# Mutating a minibinder against a Vibrio DinB family protein

The target was a DinB family protein from Vibrio, possibly a single domain of it, and the binder was a 71-residue miniprotein.

Target sequence: MQIAPISLTAPVQGFSATITGTIETIEQGIALLMQIGNEDYQKAAPPLVTSSMGEHCRHVLDIFHALSDFENGVDYNQRRRGHDVEKTRELAIVEFQSIKQWLSQLTPDEIKQTVTVKTEVALSETLSAEVSAQLEREIAFAAAHATHHYALMKVLAIQLGYQTDKELGFAPATSSYLREKS

Starting binder: SKPMSPEELRELEREFQRLDEDDDDDGDELYEEIKEPVKALFESRDEFGFPPDPLIQEDLASALKALKRMR

Co-folded model of the target and the binder:
């Protein structure tokens, strides 16, 4: 008697618009970085933009790294100021690819869970609070936060003479509206 | 650097709204290409709020100031 082949008719991997859209956001960042040289990655364009694309990338990556460690609590205040990722474009691309791989391994059910977010709550001293949030909402926040940085990186890229994807820096709703009008 | 106060952020938004209302439709191509992502950033904040990210706030303020000079 032969053991029947293992069925590969496991439930169709559920679709998540949040995971799909966030991976698309990560891919936009990678596509931009693939266009530019490492010298330009480190340049500001004062007086227009006083920070570099590298500094903006580090902010985006720090949020996603905190989120990927959600089982230990999401701590958005742990920031890698001055980290080599601000200076090395290829390192940023590697980190974005790693985050994309992490997102690809999540299931729609996993992102429904509640996670703890550590937040500073006082202006006059260092006080932290822990709040409950849905993981899916935090992923959507991270994607929206990334598009804000992409908008300013787009300003930098234009000033430095690059052509960028037309939709870089747009929220998904804005992109949908623009597609419907054309 | 430190986050802007809510009042400072509202003033920045009013400044952009005034600039956008005063612009004609025939702005210089470079100016319009730079203004577009700045406008998208202001318009996208509603769902999650405008985060207290000093880097975004500083560069947004700088970009708005530069757009005023390019007019």

The starting design met the target with two helices and the loop between them. On binder helix 2, Pro37 and Leu41 covered the target helix running from His148 to Val155, and Glu36 formed a salt bridge with target Lys154. From the loop, Phe48 rested around target Phe141, while Asp53 hydrogen-bonded to three target histidines, His59, His145 and His149. Helix 3 placed Leu55 and Ile56 beside that cluster and Asp59 against the target loop holding Thr50 and Ser51.

All structures and binding effects here are computed predictions, and none was measured. Each round mutated the parent, meaning the best binder so far, and was compared with it.

## Round 1: Leu41Tyr and Ala66Arg

The Leu41Tyr and Ala66Arg mutant was predicted to be strongly affinity-reducing. Leu41 had nestled among target His148, Ala151 and Leu152, but tyrosine kept only His148. Arg66 added target Pro47 to alanine's contact with Leu48. The rigid aromatic ring may have fitted poorly where leucine sat, though arginine could share the blame. The starting design remained the parent.

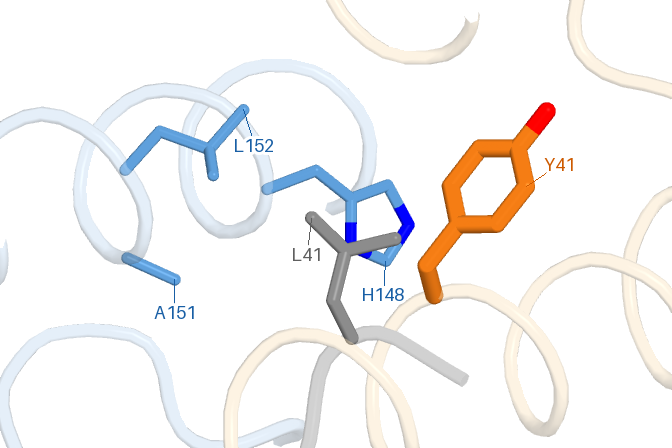
Leu41Tyr beside target His148, Ala151 and Leu152, with the old side chain gray, the new one orange and target residues blue. Here and below, any dashes link polar atoms that lie close in one sampled model; the discussion ignores those that don't recur across predictions.

## Round 2: Leu55Glu and Asp59Trp

Carrying Leu55Glu and Asp59Trp, the binder was severely impaired in predicted binding and could not be placed reliably on the target. Leu55 had lain against target Glu55, so glutamate there risked charge repulsion. Asp59 had hydrogen-bonded to target Thr50, Ser51 and His56, a network that bulky tryptophan was unlikely to reproduce. Neither mutation was kept.

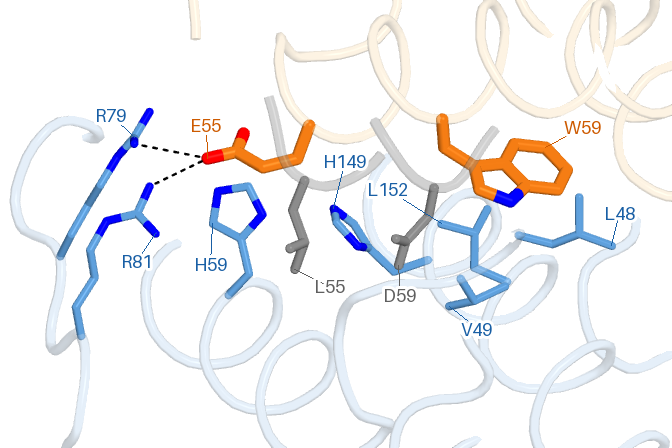
Leu55Glu and Asp59Trp with target residues including Val49, His59, His149 and Leu152.

## Round 3: Leu41Glu and Ala63Ser

The binder received Leu41Glu and Ala63Ser, and the modelled outcome was a steep decline in binding, with no dependable pose. Ala63 had bonded to target Leu48 through its backbone, which serine could in principle also do. The likelier trouble was a charge replacing Leu41 against the nonpolar target residues Ala151 and Leu152. The parent stood.

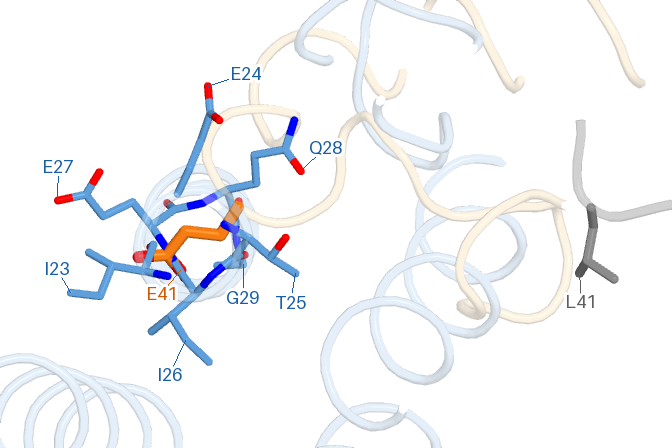
Leu41Glu in the variant overlaid on the parent's pose, with target residues Ile23 through Gly29.

## Round 4: Ile34Lys and Phe48Trp

When Ile34Lys and Phe48Trp were introduced, predicted binding was greatly weakened and the binder's position became uncertain. Ile34 had touched target Leu48 and Val155, unpromising company for a charged lysine. Phe48 had lain against target Arg137, Ala140, Phe141 and Ala144, where tryptophan may have been too large. Both mutations were dropped.

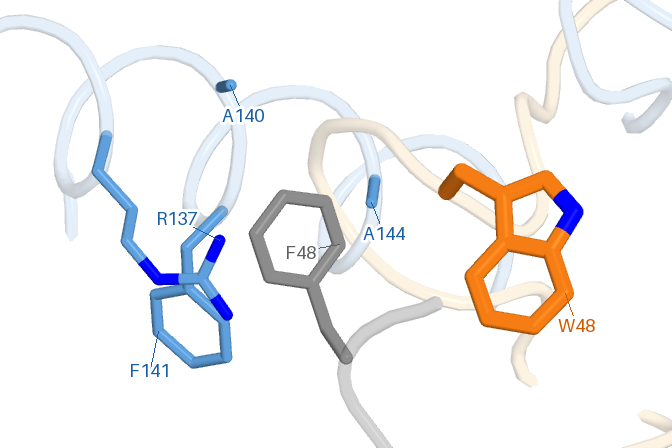
Phe48Trp in the variant overlaid on the parent's pose, near target Arg137, Ala140, Phe141 and Ala144.

## Round 5: Asp59Thr and Ser62Val

For the Asp59Thr and Ser62Val variant, predicted affinity fell sharply. Threonine still hydrogen-bonded to target Ser51, but lost aspartate's bonds to Thr50, His56 and the loop backbone. Val62 leaned on target Leu48 and Val49, where serine had only grazed the loop. That extra packing apparently could not replace a carboxylate serving several partners at once. The parent was retained.

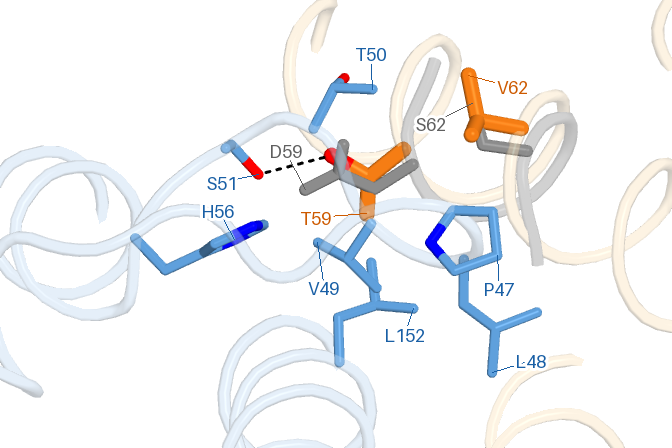
Asp59Thr and Ser62Val beside the target's Pro47 to Ser51 loop, His56 and Leu152.

## Round 6: Pro37Ile and Phe48Leu

Together, Pro37Ile and Phe48Leu probably impaired binding badly, according to the prediction. Ile37 kept proline's contacts with target Ala151 and Lys154 but lost Val155. Leu48 on the binder reached only target Ala144, suggesting that it lacked the breadth of phenylalanine's ring. The binder also shifted, and Glu36 lost its salt bridge. The pair was discarded.

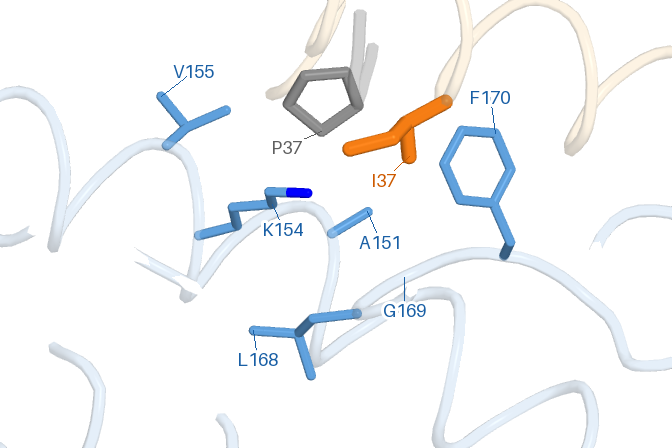
Pro37Ile near target Ala151, Lys154, Val155 and Phe170.

## Round 7: Pro37Thr and Asp53Ser

The Pro37Thr and Asp53Ser mutant was classed as heavily affinity-reducing in the prediction, which gave no trustworthy pose. Threonine brought a hydroxyl to proline's largely nonpolar site by target Ala151 and Val155. Serine, short and uncharged, was unlikely to engage three target histidines as Asp53 had. Neither was carried forward.

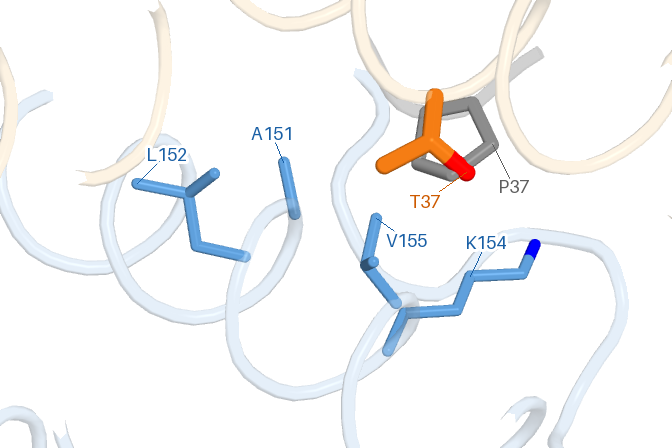
Pro37Thr in the variant overlaid on the parent's pose, near target Ala151, Leu152, Lys154 and Val155.

## Round 8: Asp53Pro and Ala63Ile

With Asp53Pro and Ala63Ile, the binder was predicted to bind far less well than the parent. Proline has no side-chain group for hydrogen bonding and merely brushed target His145 and His149. Ile63 preserved the backbone bond to target Leu48 and added packing on Val49 and Val155. Losing all three histidine bonds plausibly outweighed that gain, and the parent stayed.

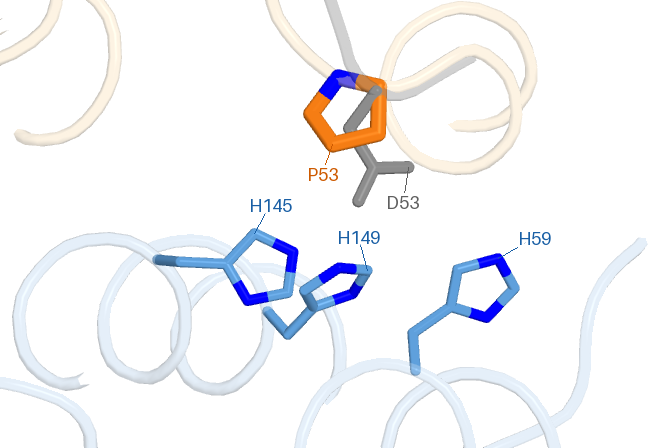
Asp53Pro facing target His59, His145 and His149.

## Round 9: Pro37Ile and Leu60Ser

The next mutations were Pro37Ile and Leu60Ser, and the result was a large drop in computed binding. Ile37 retained proline's partners and added target Phe170, but the Glu36 salt bridge disappeared. Position 60 only skimmed target Leu152 with either side chain, so leucine may have mattered more for supporting the binder's own fold. Both were set aside.

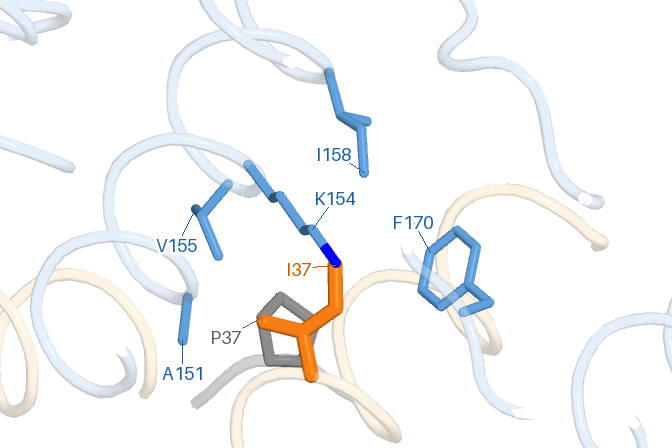
Pro37Ile among target Ala151, Lys154, Val155, Ile158 and Phe170.

## Round 10: Glu47Lys and Ile56Glu

Once Glu47Lys and Ile56Glu entered the parent, modelled binding was much weaker. Glu47 had lacked a steady partner, whereas lysine sat near the like-charged target Arg179. Glu56 gained a hydrogen bond to target His148, but lost isoleucine's contact with His149 and put a charge against Leu152. Either unfavorable placement could explain why the binder shifted. The parent was unchanged.

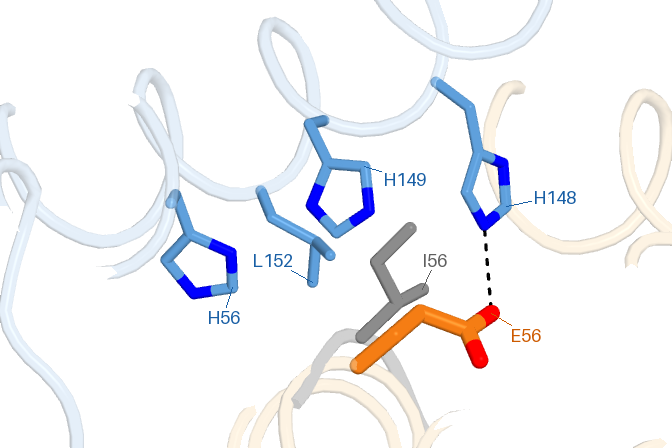
Ile56Glu with target His56, His148, His149 and Leu152.

## Round 11: Pro37Ile and Leu55Gln

Predicted affinity fell for the Pro37Ile and Leu55Gln variant. Gln55 hydrogen-bonded to target Ser51 but gave up leucine's packing on Glu55, His56 and His149, perhaps a poor trade. Ile37 matched proline's contacts, yet the Glu36 salt bridge broke, as in every variant containing Pro37Ile. These mutations were also left behind.

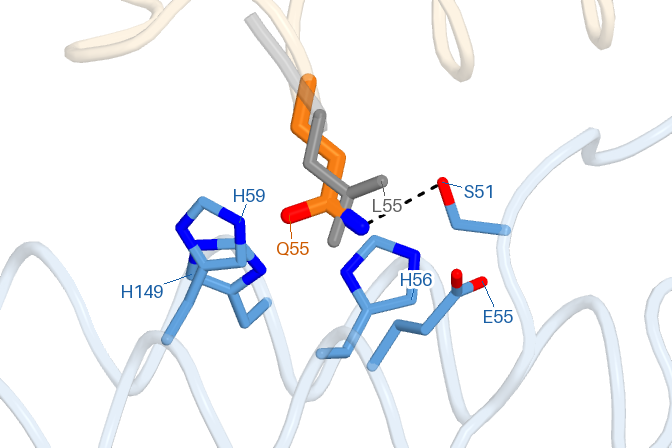
Leu55Gln beside target Ser51, Glu55, His56, His59 and His149.

## Round 12: Phe50Ile and Ala63Thr

Phe50Ile and Ala63Thr were predicted to improve binding greatly. Thr63 kept alanine's backbone bond to target Leu48, added a second hydrogen bond to that backbone, and packed on Leu48 and Val155. Threonine's hydroxyl and methyl groups seemed suited to this mix of exposed backbone and nonpolar side chains.

Ile50 only grazed target His148, and Phe50 had made no steady contact. The binder's loop nevertheless changed its grip: Ser44 lost its bond to His148, while Arg45 settled on target Ala173 and Thr174 and bonded to the latter through its backbone. Either mutation could have driven the gain, and the pair became the new parent.

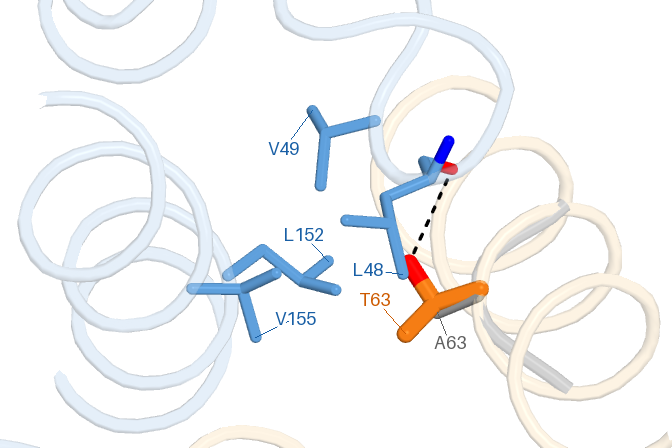
Ala63Thr near target Leu48, Val49, Leu152 and Val155.

## Round 13: Leu30Ala and Glu43Tyr

The Leu30Ala and Glu43Tyr mutant came out as affinity-enhancing in the prediction. Alanine gave up leucine's faint contact with target Ile158 and Gln159, and tyrosine, like glutamate, hardly reached target Thr174. These contacts did not explain the improvement. Both mutations joined the parent.

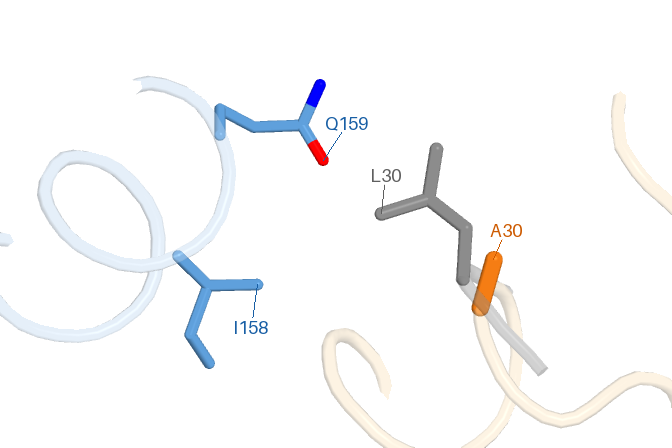
Leu30Ala near target Ile158 and Gln159.

## Round 14: Ser44Asp and Leu55Phe

Bearing Ser44Asp and Leu55Phe, the binder was strongly impaired in predicted binding. Asp44 formed hydrogen bonds with target Thr174 and the Ala171 backbone, which serine had only brushed, and Phe55 kept all of leucine's partners. However, Arg45 lost its packing on Thr174, Gly49 its backbone bond to target His148, and Glu36 its salt bridge. The new bonds may have come at the expense of the loop's fit. The round 13 parent stayed.

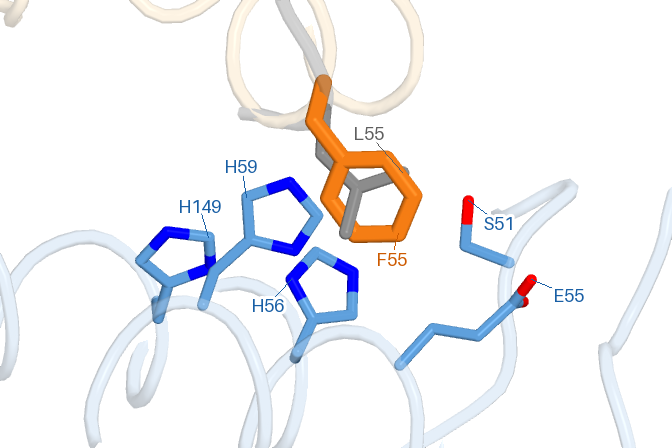
Leu55Phe against target Ser51, Glu55, His56, His59 and His149.

## Round 15: Leu55Phe and Ile56Val

The binder was given Leu55Phe and Ile56Val, and the outcome was a decline in predicted binding. Both residues kept their partners around the target histidines. Elsewhere, Leu41 lost target Leu152, Gly49 lost its bond to His148, and Glu47 lost a salt bridge with target Arg137. Changing the side-chain sizes may have subtly reseated the binder. Neither mutation was adopted.

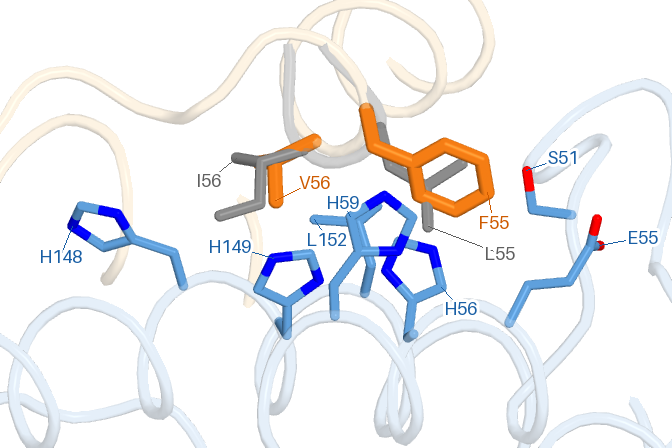
Leu55Phe and Ile56Val near target His56, His59, His148, His149 and Leu152.

## Round 16: Leu55Phe and Glu58Lys

When Leu55Phe was paired with Glu58Lys, computed binding was weakened. Lys58 hydrogen-bonded to target Ser51, where glutamate had had no steady partner. But Phe55 lost leucine's contact with target His149, and Asp53 let go of target His59. All three Phe55 variants had lost ground, hinting that the ring crowded this site, though it was never tested alone. The parent held.

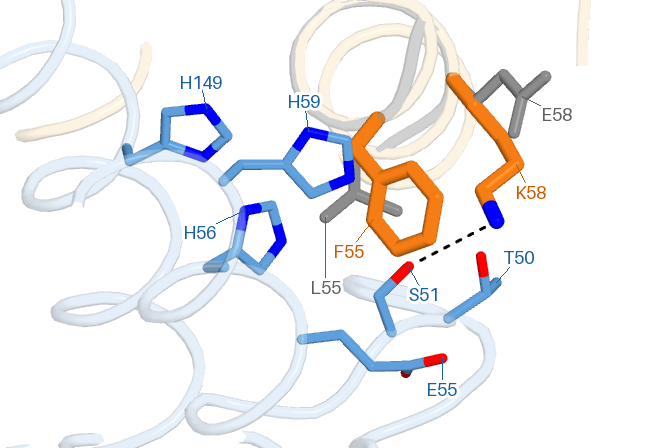
Leu55Phe and Glu58Lys near target Thr50, Ser51, Glu55, His56, His59 and His149.

## Round 17: Arg45Leu and Met70Leu

For the Arg45Leu and Met70Leu variant, expected affinity dropped steeply. Arg45 had stretched along target Ala173, Thr174 and Tyr177, while the shorter leucine touched His148 instead. Binder residues Glu47 and Phe48 also lost target Arg137. Leu70 surrendered only a faint contact with target Leu48, so the loop's lost anchor was the more plausible cause. The pair was rejected.

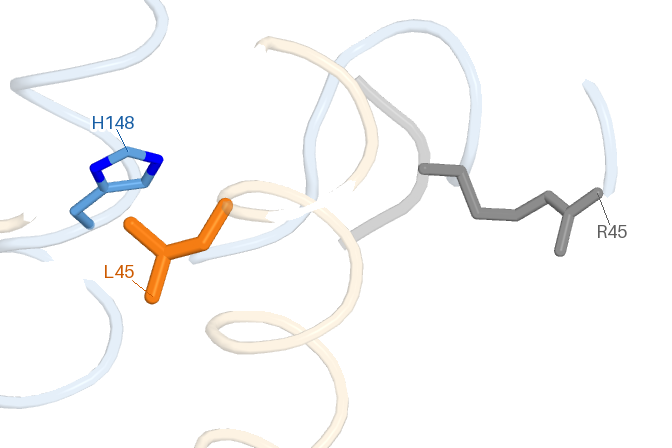
Arg45Leu near target His148, with the parent overlaid on the new pose.

## Round 18: Pro37Glu and Met70Leu

Pro37Glu with Met70Leu probably impaired binding, by the computed comparison. Glu37 stayed against target Lys154 and Val155 but lost Ala151. It formed no salt bridge with the lysine, and Glu36 lost its own. Leu70 again made no steady contact. Compact proline may simply have fitted this surface better, and the parent was kept.

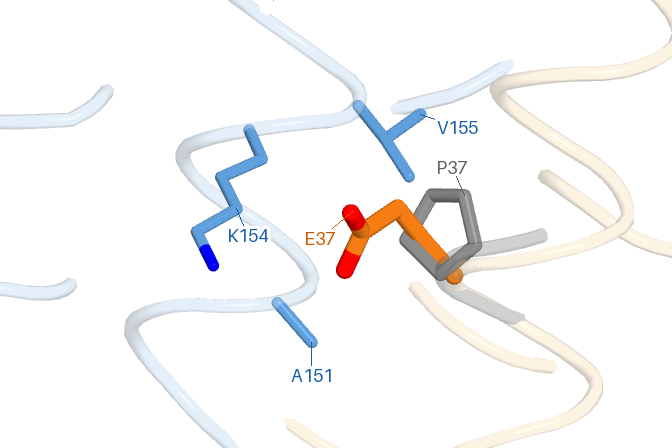
Pro37Glu beside target Ala151, Lys154 and Val155.

## What this target wants

The best design was the round 13 parent, carrying Leu30Ala, Glu43Tyr, Phe50Ile and Ala63Thr. It had a confidently modelled interface and was predicted to bind far better than the start.

Final binder: SKPMSPEELRELEREFQRLDEDDDDDGDEAYEEIKEPVKALFYSRDEFGIPPDPLIQEDLASTLKALKRMR

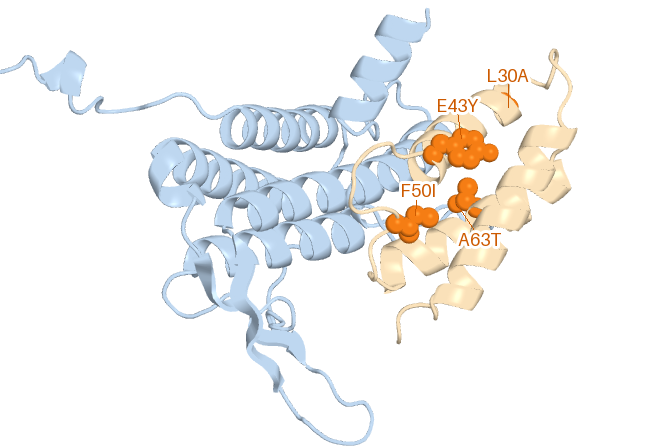
The final complex, with the target pale blue, the binder pale orange and side chains that differ from the start as orange spheres.

Because mutations came in pairs, preferences at single positions are inferences. The predictions favored two aspartates on the binder: Asp53 for target His59, His145 and His149, and Asp59 for target Thr50, Ser51 and His56. Around them they favored medium aliphatic side chains at Leu41, Leu55 and Ile56, compact Pro37 against target Ala151 and Val155, and the ring of Phe48 against target Phe141.

Toward the edges, they favored Thr63 reaching the backbone of target Leu48, together with Ile50 in the binder's loop, and long Arg45 lying along target Ala173, Thr174 and Tyr177. Salt bridges from Glu36 to target Lys154 and Glu47 to target Arg137 completed the interface.

They disfavored replacing either aspartate, putting charges at nonpolar binder positions such as 34, 41, 55 and 56, and swapping Leu41 or Leu55 for aromatic rings. A new hydrogen bond or extra packing was generally not enough when established contacts were lost along the way.